Designing a minibinder against an ArnR1-like winged helix protein

A site that mixes hydrocarbon with charge poses a chemical problem: a binder has to cover the nonpolar side chains while leaving the charged ones either a partner or access to water. The target here, an ArnR1-like winged helix-turn-helix domain-containing protein from Niallia, presented such a site to a minibinder of 70 residues.

The target sequence, possibly one domain of the protein, was: MLSYLTENNATEKFKSIKRRKVAEDMLNSDARITEATLRKCLYRLEPMKFIEIVREEKEYKMFVTPRGIEALQIKLENEGE

The starting binder was: SEEMNEKAIKLFDLLMKHAKRIKKRDRETALTYLVIAYILAKTLKQNPKYREKGEEMIKAVAELMKEVEQ

A model of the two together, with the target as the first chain:
């Protein structure tokens, strides 16, 4: 029971989001972040395993992983003090 | 799952706090935290139960990004 639930949690994923859509939303938002800046930030995130980027039908999609959420929470809680 | 959605909200709050703390000394890291926060908010917004919360989070990210970009 617990092992089964833990294994499913490890593979459970949020719904994916098209990378292009995120960039379009941020470029068109009041934040005024540039496409180059956004790309640099996303490039830093991929090695951290916080997001997974996959290519489907000539589109890049990304999704947040549960493991990435937990790891980053621990990192930030330790750094906040 | 519902638990993961609540964890995402907690992480969002931490990201905003740390981005505010470091924005003057490490602009690039602050922006990276804000991109993560934006992705979390947009992902959460896809769940109808959290749509309004996700929209509030997106607005908060946009406002802080403006401060960091200055």
């Amino acid at each position: 029971m617990l092992s089964y639930l833990t294994e499913n949690n490890a593979t459970e994923k949020f719904k994916s989001i098209k990378r292009r859509k995120v960039a379009e939303d941020m470029l068109n938002s009041d934040a005024r972040i540039t496409e180059a800046t956004l790309r640099k930030c996303l490039y830093r995130l991929e090695p951290m395993k916080f997001i997974e980027i996959v290519r489907e039908e000539k589109e890049y999609k990304m999704f947040v992983t549960p493991r990435g959420i937990e790891a980053l929470q621990i990192k930030l809680e330790n750094e906040g003090e | 799952s519902e638990e993961m959605n609540e964890k995402a909200i907690k992480l969002f709050d931490l990201l905003m706090k740390h981005a505010k703390r470091i924005k003057k000394r490490d602009r690039e890291t602050a922006l990276t935290y804000l991109v993560i926060a934006y992705i979390l908010a947009k992902t959460l917004k896809q769940n109808p139960k959290y749509r309004e919360k996700g929209e509030e989070m997106i607005k908060a990210v946009a406002e802080l990004m403006k401060e960091v970009e200055q």

All structures and effects on binding were computational predictions, and none was measured.

At the start, the binder's first helix lay along the target from I69 to G80. Its second helix covered nonpolar target residues including L38, L45, M62 and V64, with charged D25, K40 and R44 alongside, and its third reached the target loop around A31. Each candidate carried mutations in the best binder so far, called the parent.

The predicted binding outcome for E28D, Y38W, K42E and E69Q, with the starting design as the point of comparison, was a gain. On the second helix, W38 lay against target D25 and M26, where tyrosine had touched V22 and M26, and D28 kept the salt bridge to target K40. On the third, Q69 formed a hydrogen bond to the backbone of target A31 and rested on I33. K42E replaced a salt bridge to target D25 with a like-charge pairing, so not every mutation necessarily helped. All four were carried forward.

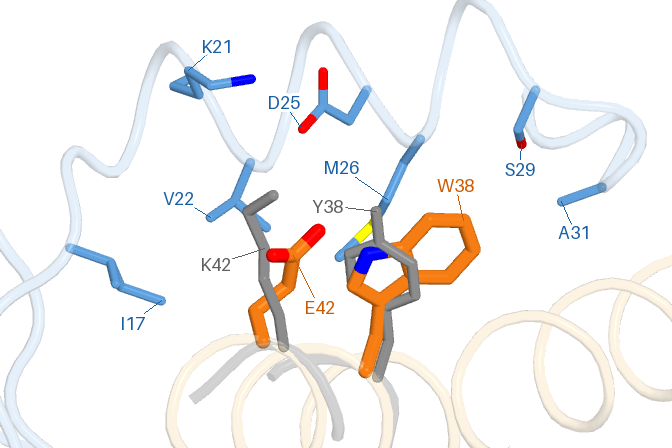
Y38W and K42E are shown with old side chains in gray, new ones in orange and target residues, including K21, V22, D25 and M26, in blue. Each close-up shows one of several predicted models, with close polar atoms joined by dashes; a bond that most other predictions lack is treated as absent in the text.

When it came to D13N, D28E, T32P and N47E, predicted binding stayed about where it was. Proline at binder position 32 gave up threonine's hydrogen bond to target R44 but sat against C41 and L45, while E28 lacked the bridge to target K40. Binder N13 had no steady partner, and E47 only grazed target K15. Nonpolar contact may have offset the polar losses. The parent was kept.

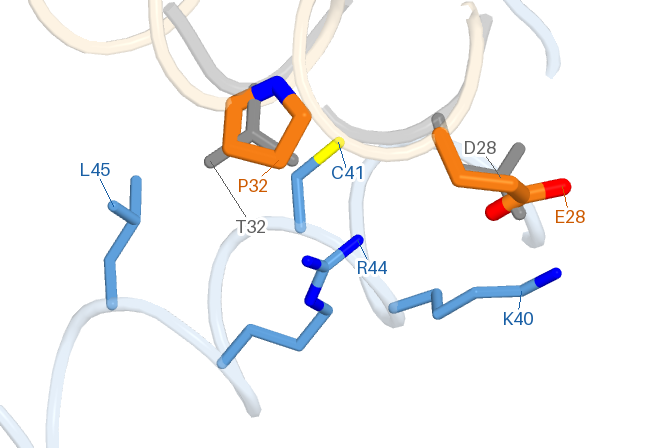
T32P and D28E are shown beside target K40, C41, R44 and L45.

The model suggested that K7G with V35F left affinity far lower than before. Binder K7 had formed a salt bridge with target E70, and V35 had nestled against target M26, L38 and C41. The candidate could not be placed reliably, so its contacts were unknown. Phenylalanine may have been too bulky, or glycine may have loosened the first helix while removing a charge pair.

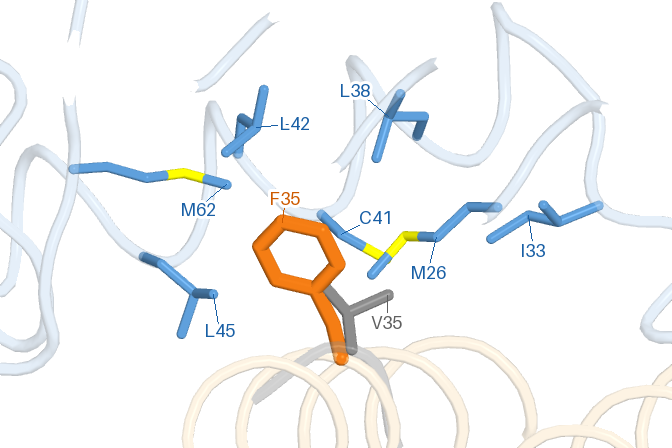
V35F is shown among target M26, L38, C41 and L45.

With W38Y alone, the binder was expected to bind worse. The restored tyrosine touched target V22 and M26, whereas tryptophan had covered D25 and M26. This reversal isolated one of the earlier mutations and supported keeping W38, probably because its broader ring covered that stretch of target helix better.

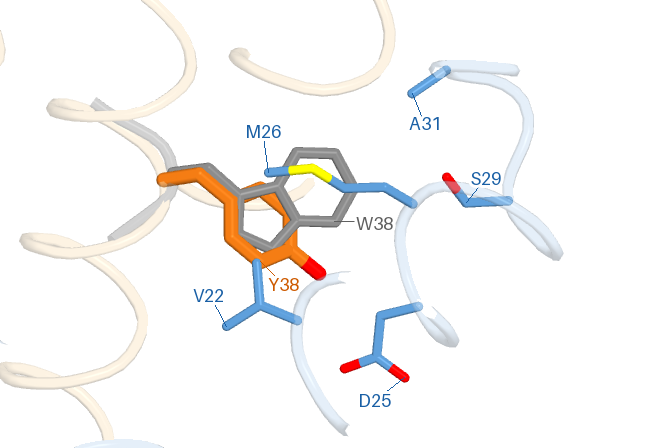
W38Y is shown against target V22, D25 and M26.

For E2D, L11I, T32K and T43V, the computed outcome relative to the parent was a loss. Binder I11 and V43 kept their predecessors' partners, and position 2 remained without one. The clearest change was at binder position 32, where lysine lost the hydrogen bond to target R44 and only brushed the surface. Binder D28 and T29 also lost their hydrogen bonds to that arginine. A positive charge beside it was a plausible cause, though not an isolated one.

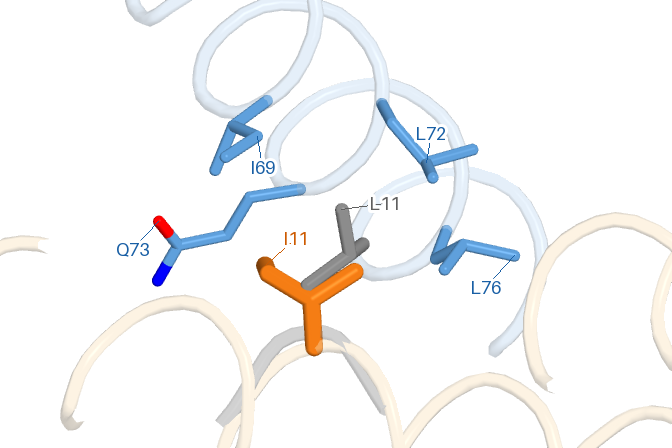
L11I is shown with target I69, L72, Q73 and L76.

As for D28N with L40A, modelled binding got worse. Neutral N28 still made a backbone hydrogen bond with target R44 but could not form the salt bridge to K40. Alanine at binder position 40 no longer reached target V64 and I69. Either the missing charge or the missing hydrocarbon could have accounted for the decline.

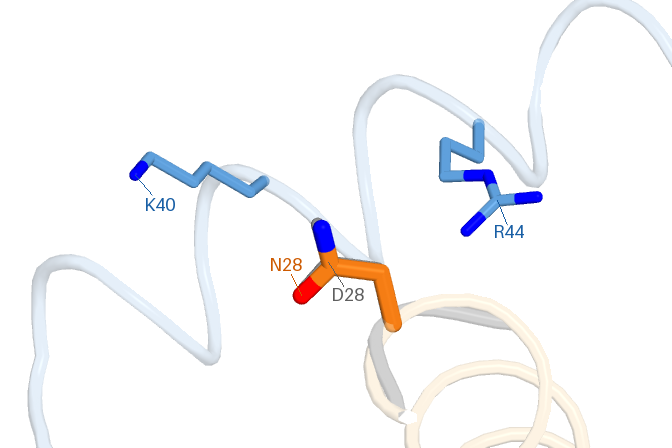
D28N is shown near target K40 and R44.

For L11K, L44F, Q46N and Q69S, the model put affinity lower than before, and it offered no trustworthy arrangement of the complex. In the parent, L11 had lain against target I69, L72 and Q73, a largely nonpolar setting where lysine would probably be costly to bury. Serine might also have fallen short of the target A31 backbone that Q69 had reached. Binder positions 44 and 46 had made little or no contact.

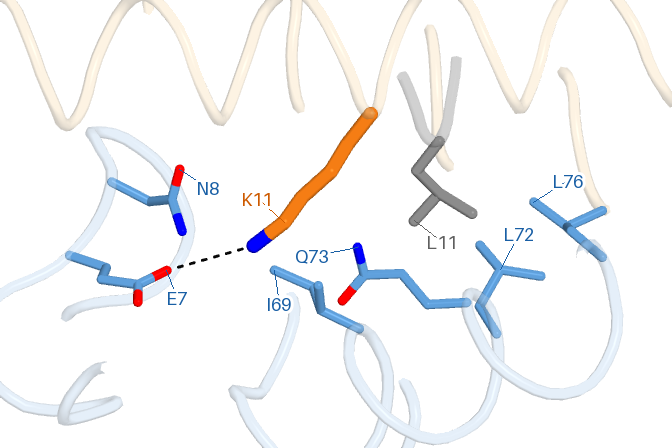
L11K is shown among target I69, L72, Q73 and L76.

Given A8Y and T32Y, the binder was predicted to bind far better. On the first helix, A8 had scarcely reached the target, whereas Y8 lay on target I69 and hydrogen-bonded to E12. Tyrosine suits such a boundary because it offers both a ring and a hydroxyl. On the second helix, Y32 spread over target C41, R44 and L45, although the hydrogen bonds to R44 were lost. Binder K10 also gained a salt bridge to target E77. The credit could not be divided between the mutations, and both entered the new parent.

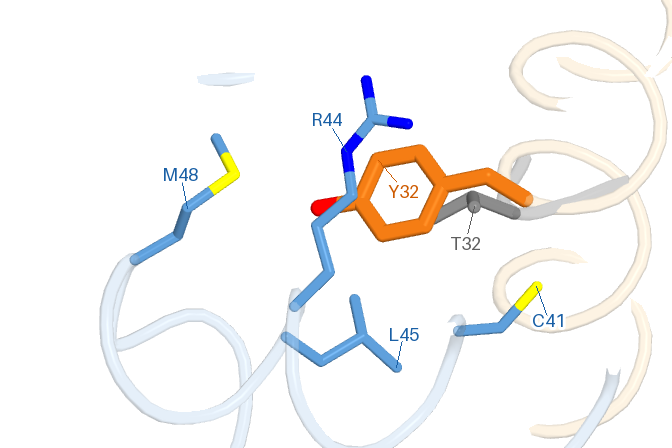
T32Y is shown beside target C41, R44, L45 and M48.

Against this parent, the predicted outcome for K66R was a wash. Arginine on the third helix kept lysine's contacts with target D30, A31 and R32, adding a salt bridge and a backbone hydrogen bond to D30. Elsewhere, binder R21 lost its bridge to target E79. Polar pairs on a loop compete with water, which may explain why the additions bought so little. K66 stayed.

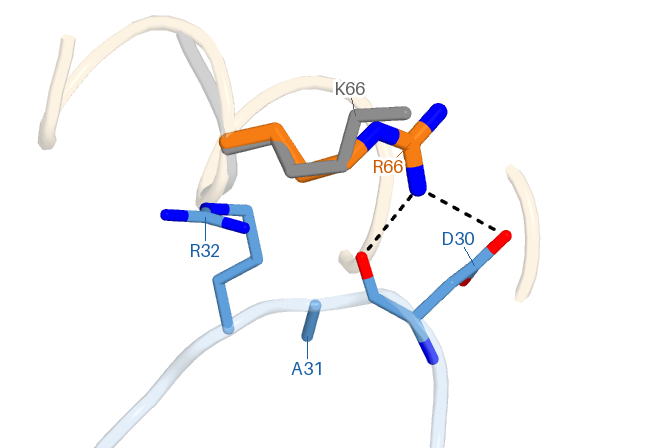
K66R is shown next to target D30, A31 and R32.

When it came to Y8G with I36R, computed binding got far worse. In the parent, Y8 had engaged target E12 and I69, and I36 had rested against target L45 and L72. The modelled complex was too uncertain to reveal any new contacts. Glycine removed both the ring and the hydroxyl from the first helix, while arginine put a long, charged side chain at a position that had faced two leucines. Either could plausibly have caused the drop.

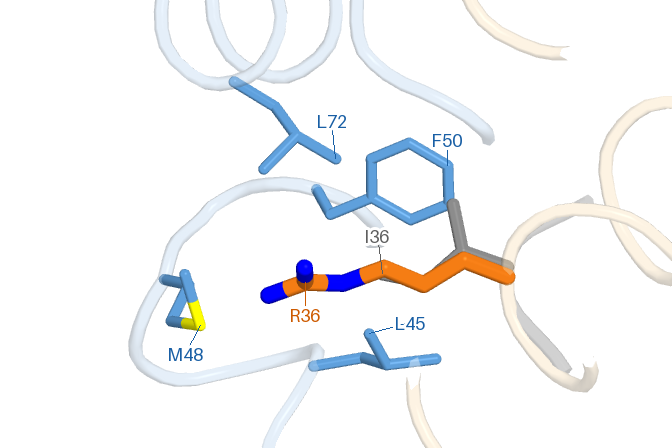
I36R is shown among target L45, M48, F50 and L72.

The model suggested that A62V left affinity about where it was. Valine extended the third helix's contact from target A31 to D30, but other contacts disappeared, including that of binder M65 with target I33. The extra bulk seemed tolerated without being useful, and alanine was retained.

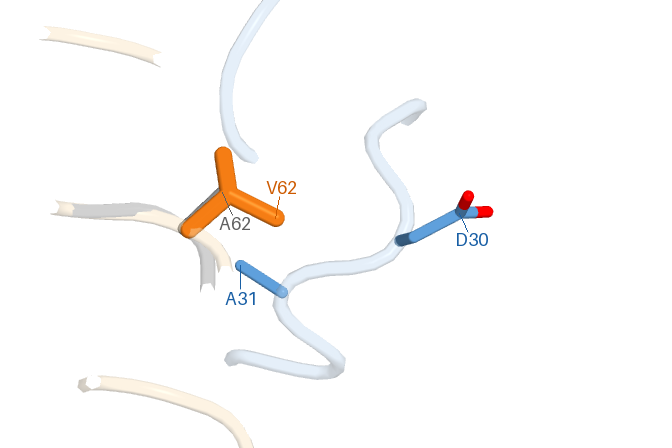
A62V is shown with target D30 and A31.

With Y32D, the binder was expected to bind better. Aspartate kept the contacts with target C41, R44 and L45 and added a salt bridge to R44. One helical turn away, binder D28 now bridged to the same arginine, and farther off Y8 gained a hydrogen bond to target K15. A ring was evidently unnecessary at binder position 32, where complementing the target's positive charge appeared to be worth more. This candidate became the parent.

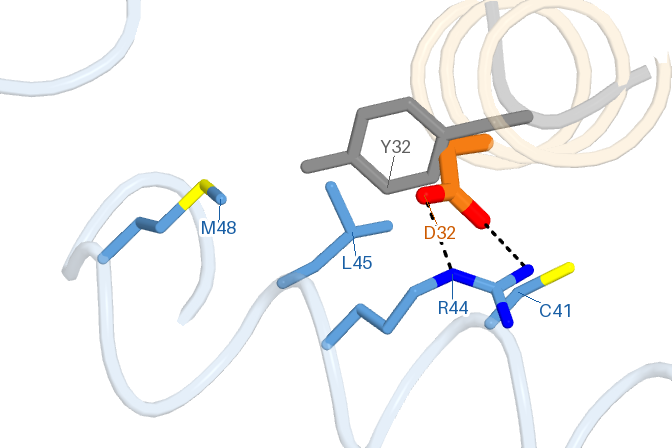
Y32D is shown against target C41, R44, L45 and M48.

The computed outcome for Y8A, V35I, I36L and E42K, compared with the parent, was a large loss. Alanine removed Y8's hydrogen bonds to target E12 and K15. Binder I35 shifted toward target M26 and I33, while L36 met target F50 in place of L45, V64 and L72. Binder K42 gained a bridge to target D25 but faced a like charge in K21, the glutamate's former partner. Losing the tyrosine and rearranging the nonpolar center were both plausible costs.

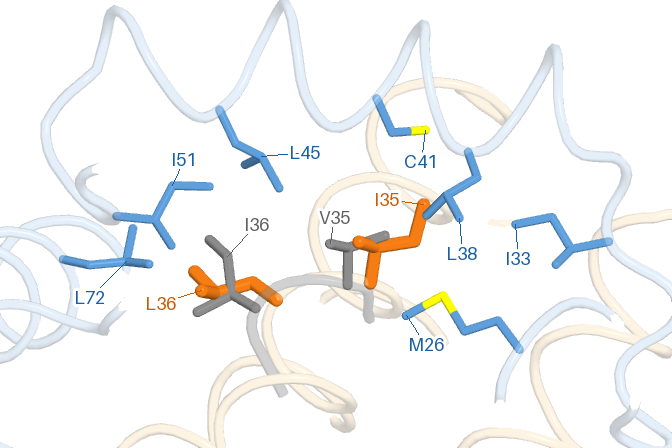
V35I and I36L are shown among target M26, I33, L38, C41, L45 and L72.

As for L11I, E42I, A62D and K66R, predicted binding got far worse. Binder I42 kept contact with target I17 but gave up the bridge to K21. Binder I11 still touched target I69 and L72, although its neighbors Y8, K10 and L14 each lost a contact. On the third helix, D62 and R66 added hydrogen bonds to target S29 and D30, respectively. K66R had been neutral in an earlier parent, so suspicion fell on the others. Isoleucine, branched close to the backbone, may have unsettled the first helix.

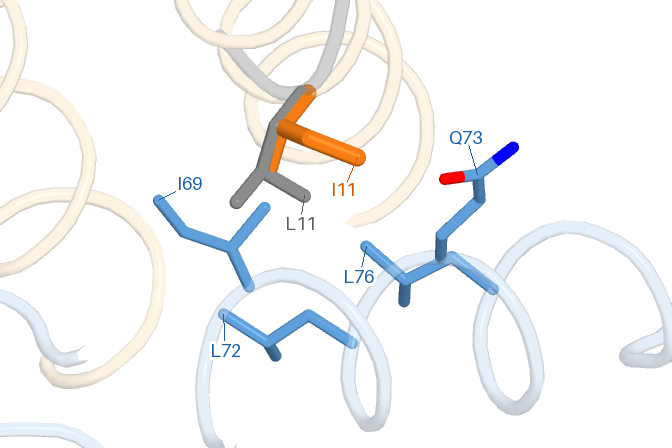
L11I is shown beside target I69, L72, Q73 and L76.

The model indicated that K53L left affinity far lower than before. Neither side chain at this third-helix position made steady contact with the target, so local contacts did not explain the result. Binder Y8 lost its hydrogen bonds to target E12 and K15, which hinted at an indirect change in how the helices sat.

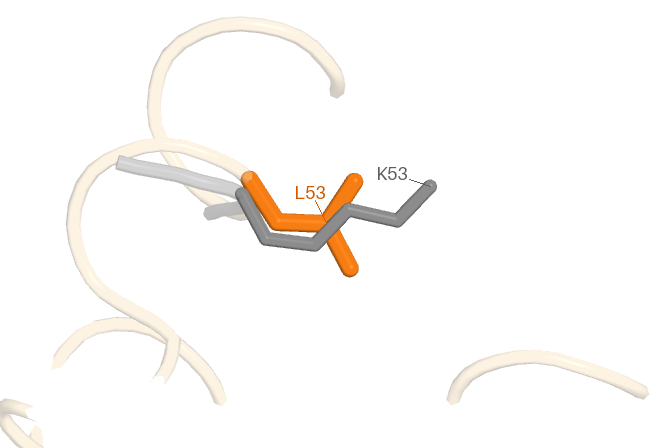
K53L is shown with no target residue close enough to be drawn.

With I39E, the binder was expected to bind far worse. Isoleucine on the second helix had fitted against target I17, M62, F63 and V64. Glutamate kept only V64 of these and formed a salt bridge with target R19, while binder Y8 again lost its hydrogen bonds. The new charge pair apparently could not repay the lost packing and the cost of bringing a carboxylate into nonpolar surroundings.

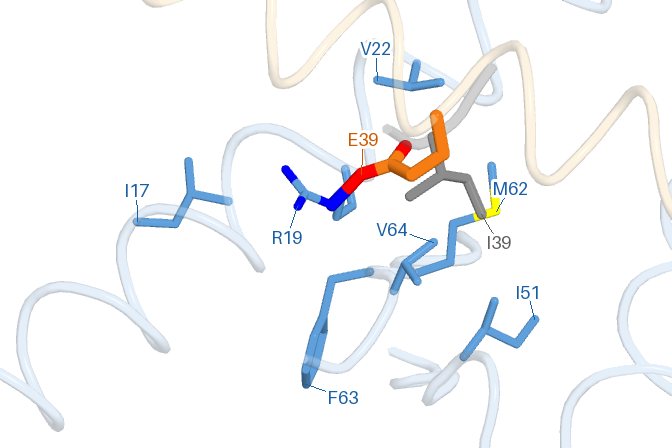
I39E is shown among target I17, R19, M62, F63 and V64.

For L11H, the predicted outcome against the parent was a large loss. Histidine still touched target I69 and gained a hydrogen bond to Q73, but it lost leucine's contact with target L72. Nearby binder residues K10 and L14 also lost contacts. A flat, polar ring seemed a poor substitute for leucine here, even with a hydrogen bond to offer.

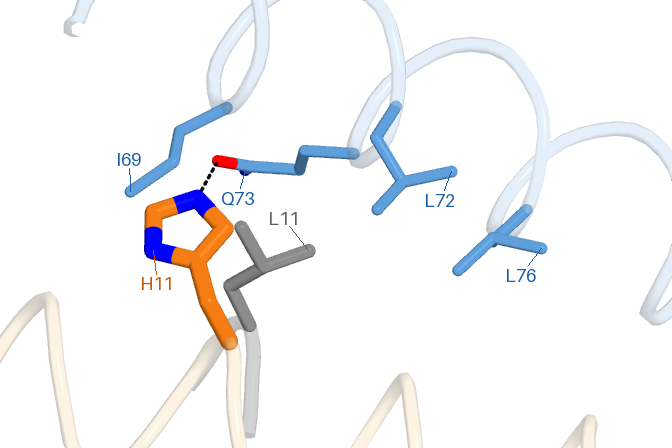
L11H is shown with target I69, L72, Q73 and L76.

The best design overall was the parent established by Y32D. It differed from the start by A8Y, E28D, T32D, Y38W, K42E and E69Q, and it was predicted to bind far better, with a confidently modelled interface.

Its sequence was: SEEMNEKYIKLFDLLMKHAKRIKKRDRDTALDYLVIAWILAETLKQNPKYREKGEEMIKAVAELMKEVQQ

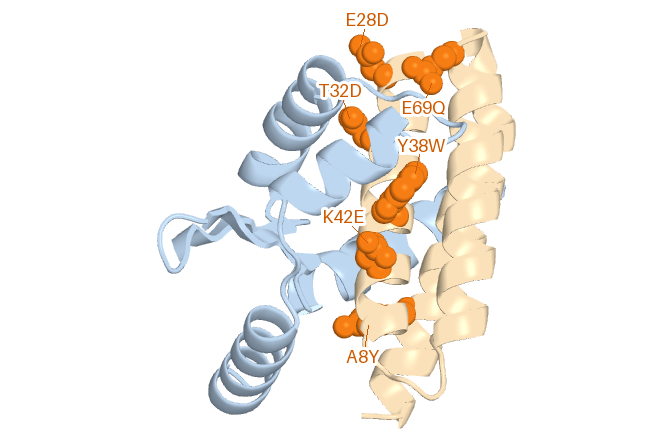
The final complex is shown with the target in pale blue, the binder in pale orange and side chains that differ from the start as orange spheres.

Taken together, the predictions favored an aliphatic center: binder L11 against target I69 and L72, and binder V35, I36, I39 and L40 across target L38, L45, M62 and V64. Single mutations argued against histidine at binder position 11 and glutamate at 39. The case for preserving size and shape at 35, 36 and 40 rested on combined mutations and was less certain.

Around that center, the predictions favored tryptophan at binder position 38 over target D25 and M26, and aspartate at 32 beside target R44. Binder D28, Y8 reaching target E12 and K15, and Q69 at the target A31 backbone belonged to the best design, although none was tested alone. Binder A62V and K66R brought no predicted benefit, and K53 was better kept than changed to leucine despite lying outside the interface. Above all, the predictions disfavored trading central nonpolar packing for a new hydrogen bond or salt bridge.